# Side-chain replacements in a minibinder against lactoylglutathione lyase

The target is a bacterial lactoylglutathione lyase.

Target sequence: MNPNIYPTRLLHTMLRVGNLDKSIAFYTQLLGMKLLHSQEYPEGEYTLAFVGYQDEADSTVLELTYNWGKQHYDIGTAFGHLALATDDIYATCEALAAEGVNITRPPGPMKDDASIVIAFLEDPDGYKIELIQRK

Starting binder sequence: GEPSEEEILEMLAKYRKALRAMLREAAKEKGGKLSFDEIYEVFKKTKKEMAKEYPKMVEFLDKNGYPV

Computed backbone of the complex, before any changes:
């Protein structure tokens, strides 16, 4: 057996957020994730919240970082999006729209590859989220 | 005892139904599409209203990280 010298999983990706409670509500109430845990770090003056569809032991999750007192960030031009899978993207987007979510790109085939069906929305800080139909 | 996975799904469905009704009411009152800030205020109002009628359900969902 070869020694395992490589990392084995993507545990999480981190987003800096301007209002932690609003971001938690967005990912849990509108996107159906669970709040897995949250913790304050007073020495560093920040709070972390982890949201996901399953525990970090079994899936990749989101780390939401609130730096105390900082409500706005410049996302820049290099960040693209997070991608979430859904079984029926049209049903998903219909449900989100019924709950008042603004779908910034309606579900439909990708322009450069029609076999891929996508949609886009934005979170409260303007981070883009791609929905991709899987299955 | 602790609720089953099916009972938890039923609690979530009940909560989601109430939330959708509250969002529809708020959109009608505004006469248009809600901003996320307005949706977030509806989330808070929905939790308050549901906690009055189903306090144990809301407490359980909240304590265990389910969306409320």
């Amino acid at each position: 057996m070869n020694p395992n010298i490589y990392p084995t999983r993507l545990l999480h990706t981190m987003l800096r957020v301007g209002n932690l409670d609003k971001s938690i509500a967005f990912y849990t109430q509108l996107l159906g994730m669970k709040l897995l845990h949250s913790q304050e770090y007073p020495e560093g003056e920040y709070t972390l919240a982890f949201v996901g569809y399953q525990d970090e032991a079994d899936s990749t999750v989101l780390e939401l970082t609130y730096n105390w007192g900082k409500q706005h960030y410049d996302i820049g031009t290099a960040f693209g999006h997070l991608a979430l899978a859904t079984d029926d993207i049209y049903a998903t987007c219909e449900a989100l729209a019924a709950e008042g979510v603004n779908i910034t790109r309606p579900p439909g085939p990708m322009k450069d590859d029609a076999s891929i069906v996508i949609a886009f929305l934005e979170d409260p800080d303007g981070y883009k989220i791609e929905l991709i139909q899987r299955k | 005892g602790e609720p089953s996975e099916e009972e938890i799904l039923e609690m979530l469905a009940k909560y989601r139904k109430a939330l959708r009704a509250m969002l529809r009411e708020a959109a009608k009152e505004k006469g248009g599409k809600l901003s996320f800030d307005e949706i977030y205020e509806v989330f808070k109002k929905t939790k308050k209203e549901m906690a009055k009628e189903y306090p144990k359900m809301v407490e359980f969902l909240d304590k265990n990280g389910y969306p409320v």

All structures and effects on binding described here are computed predictions, not measurements.

## 1. Mutant F36D

Replacing F36 in helix 2 of the binder with aspartate is predicted to impair binding. In the parent, the best design so far, the phenylalanine rests against target K22, F26, L30 and P124, whereas the mutant cannot be placed on the target with confidence. A short, charged side chain is probably ill suited to this largely nonpolar patch, where it would have to shed water with little in return. The starting design remains the parent.

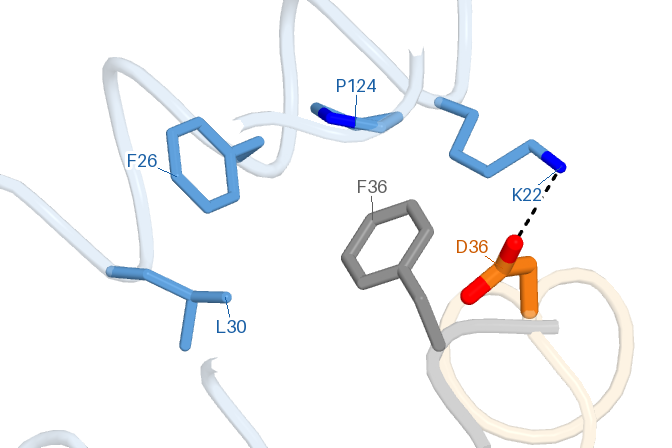
F36D beside target K22, F26, L30 and P124, with the old side chain in gray, the new one in orange and target residues in blue. The close-ups each come from a single predicted structure, whose polar contacts are dashed; the text follows the consensus of the predictions, so the two can differ.

## 2. Mutant D37S

With D37S, also in helix 2, predicted binding is weaker, and the replacement is dropped. The parent's aspartate forms a salt bridge with target K22, and no reliable binding mode emerges with serine. Being shorter and neutral, serine cannot reproduce the charge pairing, which suggests that the bridge helps to position the helix.

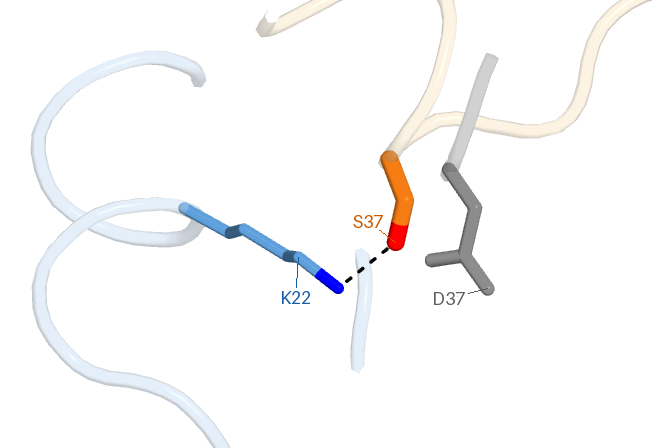
The D37S replacement next to target K22.

## 3. Mutant Y40N

The Y40N mutant is predicted to bind worse and is not kept. Binder Y40 extends from helix 2 across D21, K22 and A25 on a target helix. The mutant's placement is uncertain, but a small amide seems unlikely to cover the surface that the broad aromatic ring does.

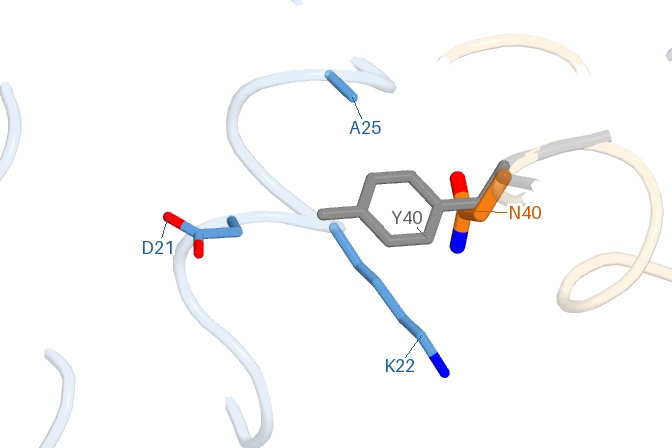
Y40N laid onto the parent's pose, with target D21, K22 and A25.

## 4. Mutant D37I/F43L

When D37I and F43L are combined in helix 2, the modelled interaction gets weaker, so the parent stands. In the parent, D37 pairs with target K22 and F43 lies against target A25, Q29 and L30; the mutant has no dependable pose. Given D37S, loss of the negative charge is a plausible cause, although this mutant cannot separate the two replacements.

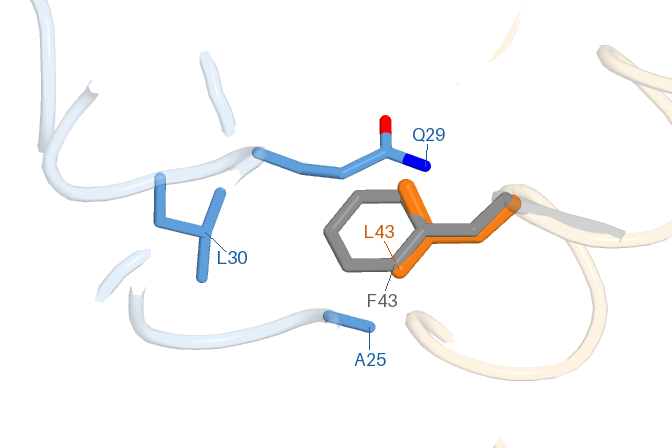
F43L of the double mutant laid onto the parent's pose, with target A25, Q29 and L30.

## 5. Mutant Y66D

Y66D, in the binder's C-terminal loop, is predicted to be tolerated, with no clear gain, and is not adopted. The tyrosine leans on target K34, while the aspartate finds no lasting partner and the binder shifts. Binder L19 and R24 now reach target Q29 and A98, respectively, and binder L34 forms a backbone hydrogen bond with target G100. Meanwhile, binder F36 leaves target K22 and L30, and binder I39 leaves target G100. These gains and losses may roughly cancel.

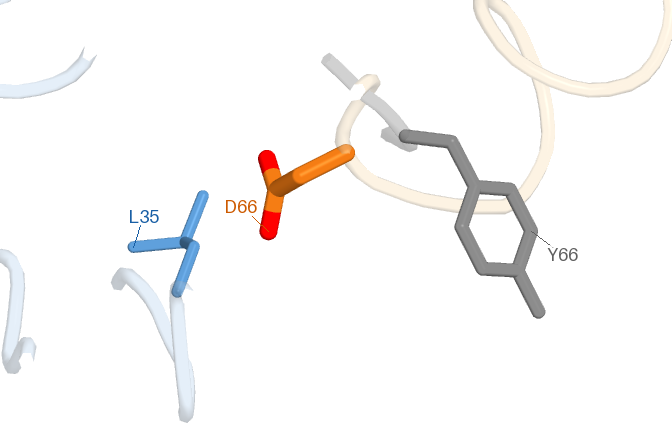
Y66D near target L35, with the parent laid onto the new pose.

## 6. Mutant R16F

In helix 1, R16F is predicted to be damaging, and the parent is retained. The arginine donates a hydrogen bond to the backbone of target Q29 and forms a salt bridge with target E99. Phenylalanine can do neither, and the mutant's position is poorly defined. The cause could be either the missing polar contacts or the arrival of a rigid, bulky ring.

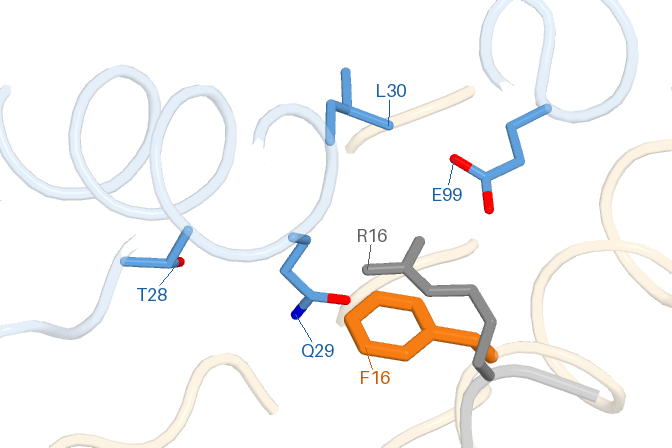
R16F superposed on the parent's pose, with target T28, Q29, L30 and E99.

## 7. Mutant R16A

R16A leaves predicted binding about the same, so the parent is unchanged. Alanine gives up the arginine's links to target Q29 and E99. Elsewhere, binder L19 meets target Q29 and binder L34 engages target G100, while binder F36 and I39 lose touch with target L30 and G100, respectively. The arginine thus appears dispensable, and the penalty of R16F more likely comes from the added ring.

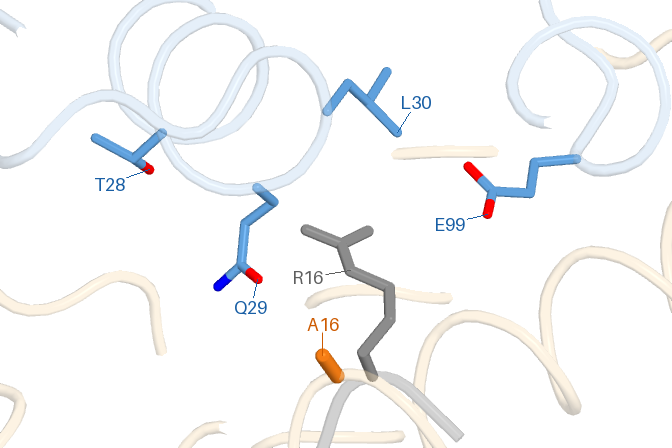
R16A with target T28, Q29, L30 and E99.

## 8. Mutant F43A

Predicted binding is weaker with F43A, which is discarded. The parent's ring on helix 2 covers target A25, Q29 and L30, and without it no convincing complex is obtained. A methyl group is presumably too short to reach this surface and leaves a gap between the helices.

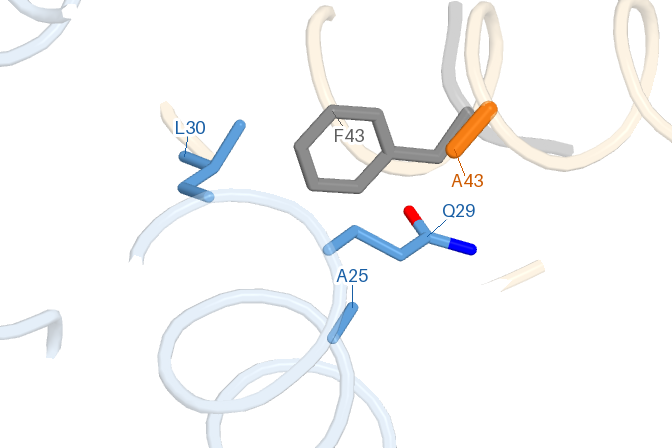
F43A facing target A25, Q29 and L30.

## 9. Mutant Y40K

Y40K is predicted to impair binding, and tyrosine stays. The parent's contacts with target D21, K22 and A25 give way to an uncertain arrangement. Lysine could in principle pair with target D21, but it would also lie near the like charge of K22, and its flexible chain is probably a poor substitute for a flat ring.

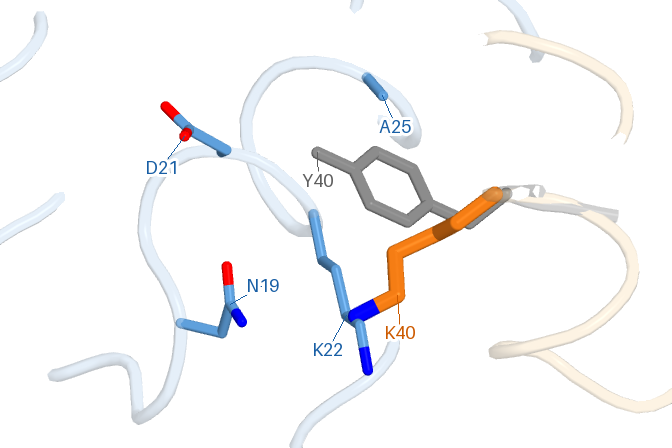
Y40K laid onto the parent's pose, with target N19, D21, K22 and A25.

## 10. Mutant F36M/F43Y

The mutant carrying both F36M and F43Y is predicted to bind worse and is set aside. Both parental phenylalanines touch target L30 from helix 2, and the mutant cannot be positioned reliably. Methionine trades a ring for a flexible chain, while tyrosine adds a hydroxyl that may be hard to accommodate near target A25 and L30. This mutant alone does not show which matters.

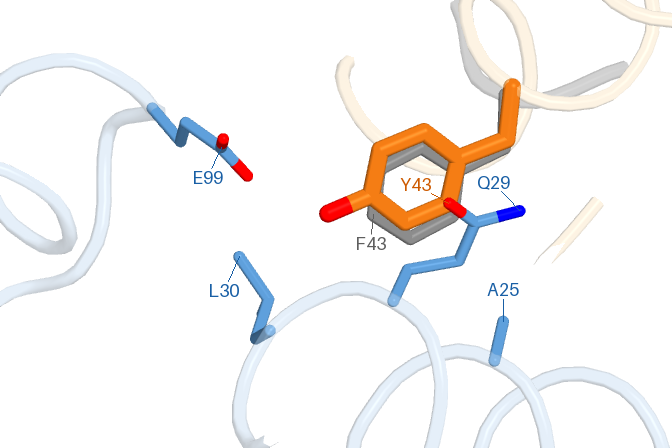
F43Y of the double mutant, with target A25, Q29, L30 and E99.

## 11. Mutant Y40L

The modelled interaction gets weaker with Y40L, so the parent is kept. Leucine yields no well-defined complex in which to assess the contacts that tyrosine makes with target D21, K22 and A25. Since polar, charged and aliphatic replacements all fall short, the site seems to prefer something particular to tyrosine, perhaps its broad ring and polar tip.

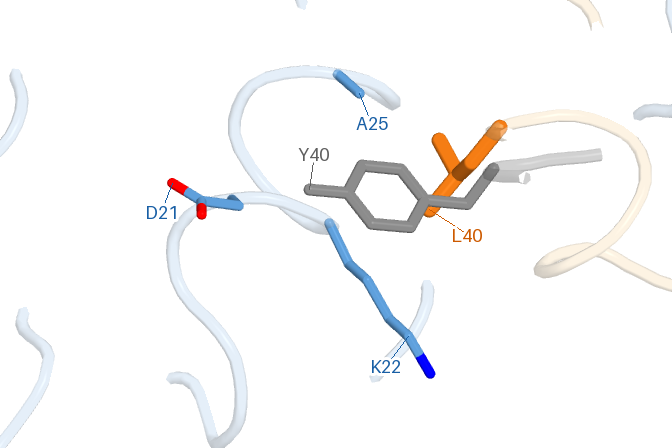
Y40L against target D21, K22 and A25.

## 12. Mutant F36M

On its own, F36M is predicted to improve binding, and this mutant becomes the parent. Methionine keeps the contacts with target F26 and P124 but not those with K22 and L30. Binder L19 and R24 gain target Q29 and A98, respectively, and binder L34 forms a backbone hydrogen bond with target G100, which binder I39 no longer touches. A flexible nonpolar chain may fill the patch while letting the rest of the binder settle. The result also points to F43Y as the liability in mutant 10.

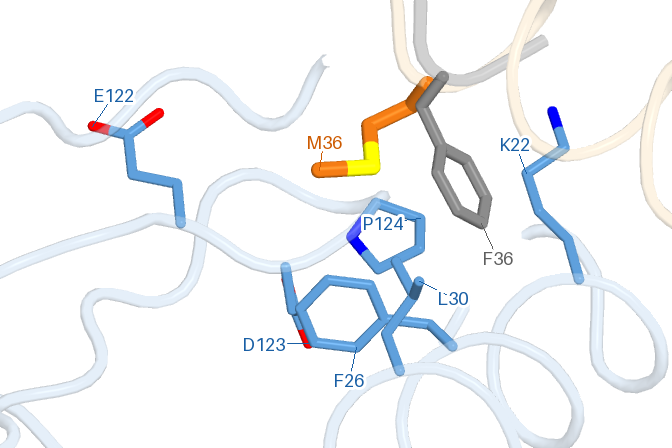
F36M among target K22, F26, L30, E122, D123 and P124.

## 13. Mutant F43L/F60Q

Adding F43L and F60Q makes predicted binding stronger, and both are carried forward. Leucine retains target A25 and Q29 while losing L30, and binder position 60, in helix 3, has no persistent target contact before or after. The C-terminal loop gains contacts, with Y66 against target K34 and P67 both touching target L35 and making a backbone hydrogen bond to target Q29. Neither replacement can be credited alone, but position 43 apparently need not be aromatic.

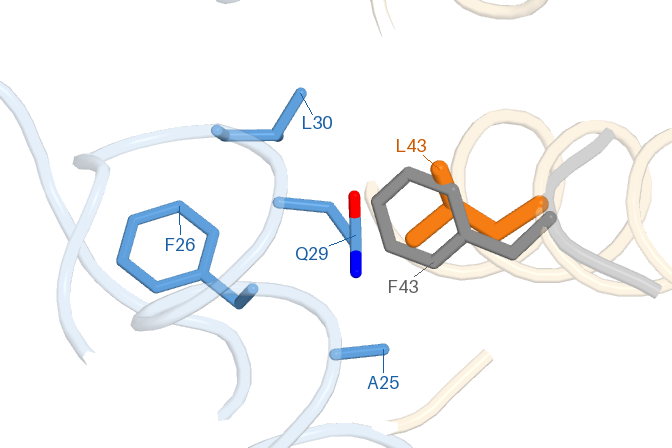
F43L with target A25, F26, Q29 and L30.

## 14. Mutant A27R/M36W

Together, A27R and M36W are predicted to be severely damaging, and neither is kept. In helix 1, A27 only grazes target A98, E99 and G100, whereas arginine lies on A98 and hydrogen-bonds to the backbone of target A97. Tryptophan adds target L30 to methionine's partners, F26 and P124. Although binder I39 regains target G100, binder L34 loses its packing and backbone bond there, and binder L19 loses target Q29. Either larger side chain may prop the binder away from its earlier fit, so that new local contacts come at a greater cost elsewhere.

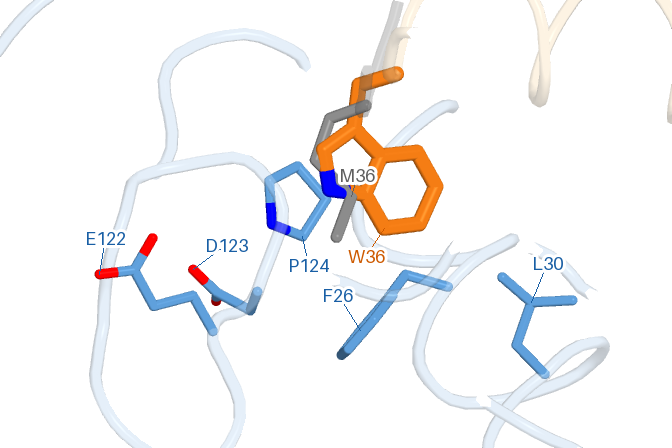
M36W of the double mutant, with target F26, L30, E122, D123 and P124.

## 15. Mutant I39L

The I39L mutant, altered in helix 2, is predicted to bind worse and is not retained. Isoleucine touches target V101, and leucine reaches target L30 as well, but the backbone hydrogen bond from binder P67 to target Q29 disappears. The local contacts do not explain the result, although the different branching might subtly alter how the helix sits.

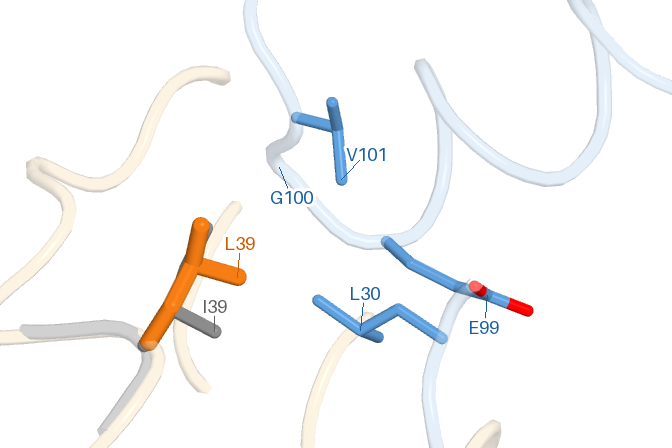
I39L beside target L30, E99, G100 and V101.

## 16. Mutant V68T

At the binder's C-terminus, V68T is predicted to impair binding, so valine remains. Valine just brushes target Q29, while threonine makes no consistent contact. Binder Y66 moves from target K34 to Q29, binder L19 loses Q29, and the backbone hydrogen bond between binder G65 and target L35 is lost. Exchanging a methyl for a hydroxyl appears to unsettle the whole terminal loop.

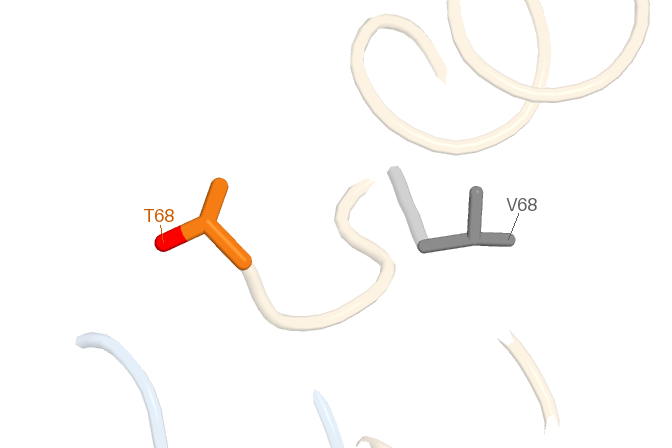
V68T with the parent laid onto the new pose and no target residue near enough to draw.

## 17. Mutant L34A/N64L

With L34A and N64L, the modelled interaction gets weaker, and the parent stands. In the binder loop before helix 2, alanine preserves the backbone hydrogen bond to target G100 but loses leucine's packing against it. In helix 3, N64L removes a marginal contact with target K34. The lost packing is a reasonable explanation, though neither replacement is tested alone.

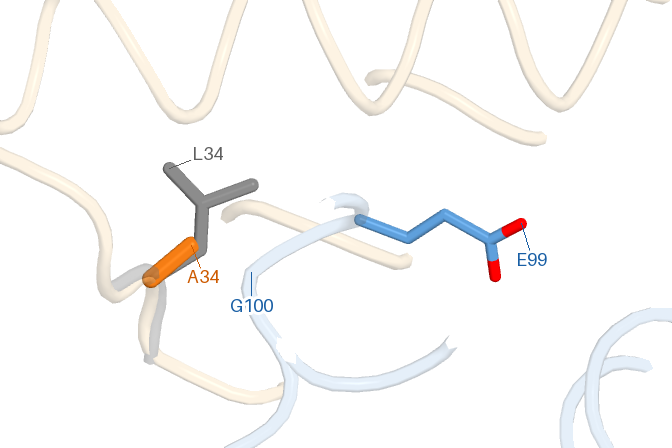
L34A of the double mutant, with target E99 and G100.

## 18. Mutant R16E/L19E

Predicted binding is far weaker when helix 1 carries R16E and L19E, and both are rejected. In the parent, R16 now hydrogen-bonds to the backbone of target T28 and L19 rests on target Q29; the mutant has no trustworthy placement. Glutamate cannot donate that bond or mimic leucine's nonpolar surface, and the added negative charges may repel target E99. Their separate contributions are unresolved.

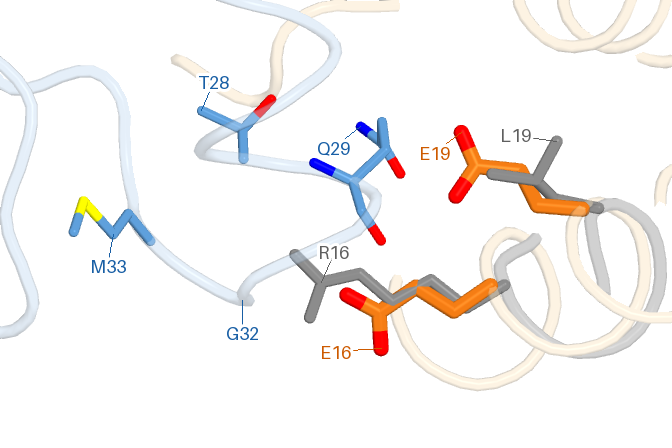
R16E and L19E laid onto the parent's pose, with target T28, Q29, G32 and M33.

## 19. Mutant P67I

P67I, in the C-terminal loop, is predicted to be advantageous and is adopted. Proline touches target T28 and L35 and makes a backbone hydrogen bond to target Q29, whereas isoleucine simply lies against Q29. In addition, binder V68 reaches target I24 and binder L43 reaches target L30. Releasing proline's backbone constraint may let the tail fit more closely along the target helix.

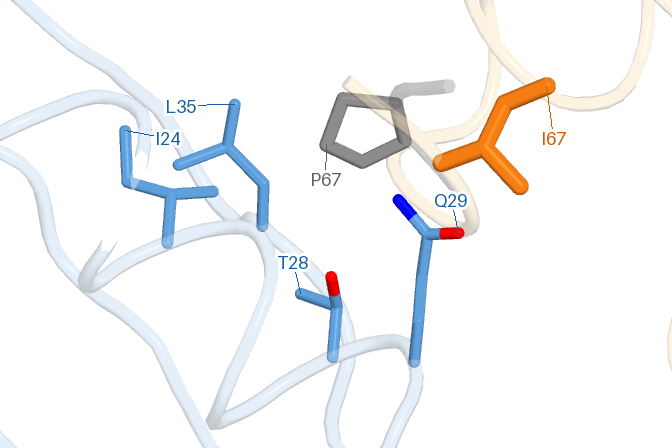
P67I with target I24, T28, Q29 and L35.

## The final design and the preferences of the target

The best design overall carries F36M, F43L, F60Q and P67I. It is predicted to bind far better than the starting design, and its interface is modelled with confidence.

Final binder sequence: GEPSEEEILEMLAKYRKALRAMLREAAKEKGGKLSMDEIYEVLKKTKKEMAKEYPKMVEQLDKNGYIV

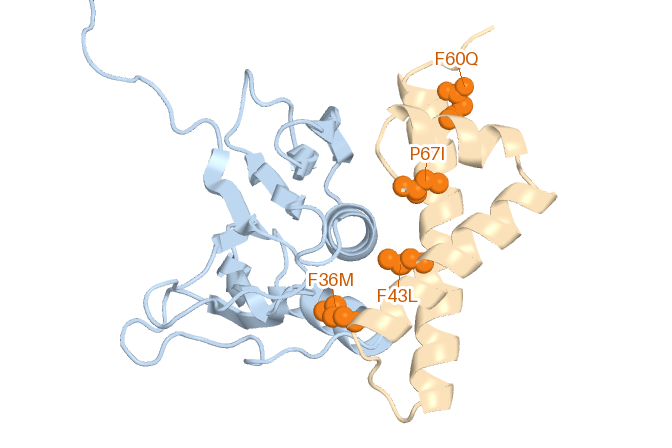
The final complex, with the target in pale blue, the binder in pale orange and side chains that differ from the start as orange spheres.

The predictions favor an interface built around binder helix 2, with nonpolar side chains of moderate size. Position 36 does best with methionine against target F26, D123 and P124. Position 43 accommodates leucine or phenylalanine over target A25, Q29 and L30, and position 39 prefers isoleucine to leucine beside target V101. Alongside these, the predictions favor aspartate at 37 to pair with target K22, and tyrosine at 40 to cover target D21, K22 and A25.

On one flank, binder R20, L23 and R24 gather around target E99, binder K33 hydrogen-bonds to target N102, and binder L34 holds target G100 through both backbone and packing. On the other, binder L19 meets target Q29, and binder G65 and Y66 engage target L35 and K34, respectively. Here the predictions favor a nonpolar tail, with isoleucine at 67 on target Q29 and valine at 68 on target I24 and A25. The side chains at binder positions 16 and 66 appear less critical, tolerating alanine and aspartate, respectively, in the starting design.

The predictions disfavor a negative charge at binder position 36, loss of the charge at 37, loss of the tyrosine at 40, alanine and probably tyrosine at 43, phenylalanine at 16 and threonine at 68. They weigh most heavily against added bulk at 27 and 36 together, and against paired acidic residues at 16 and 19.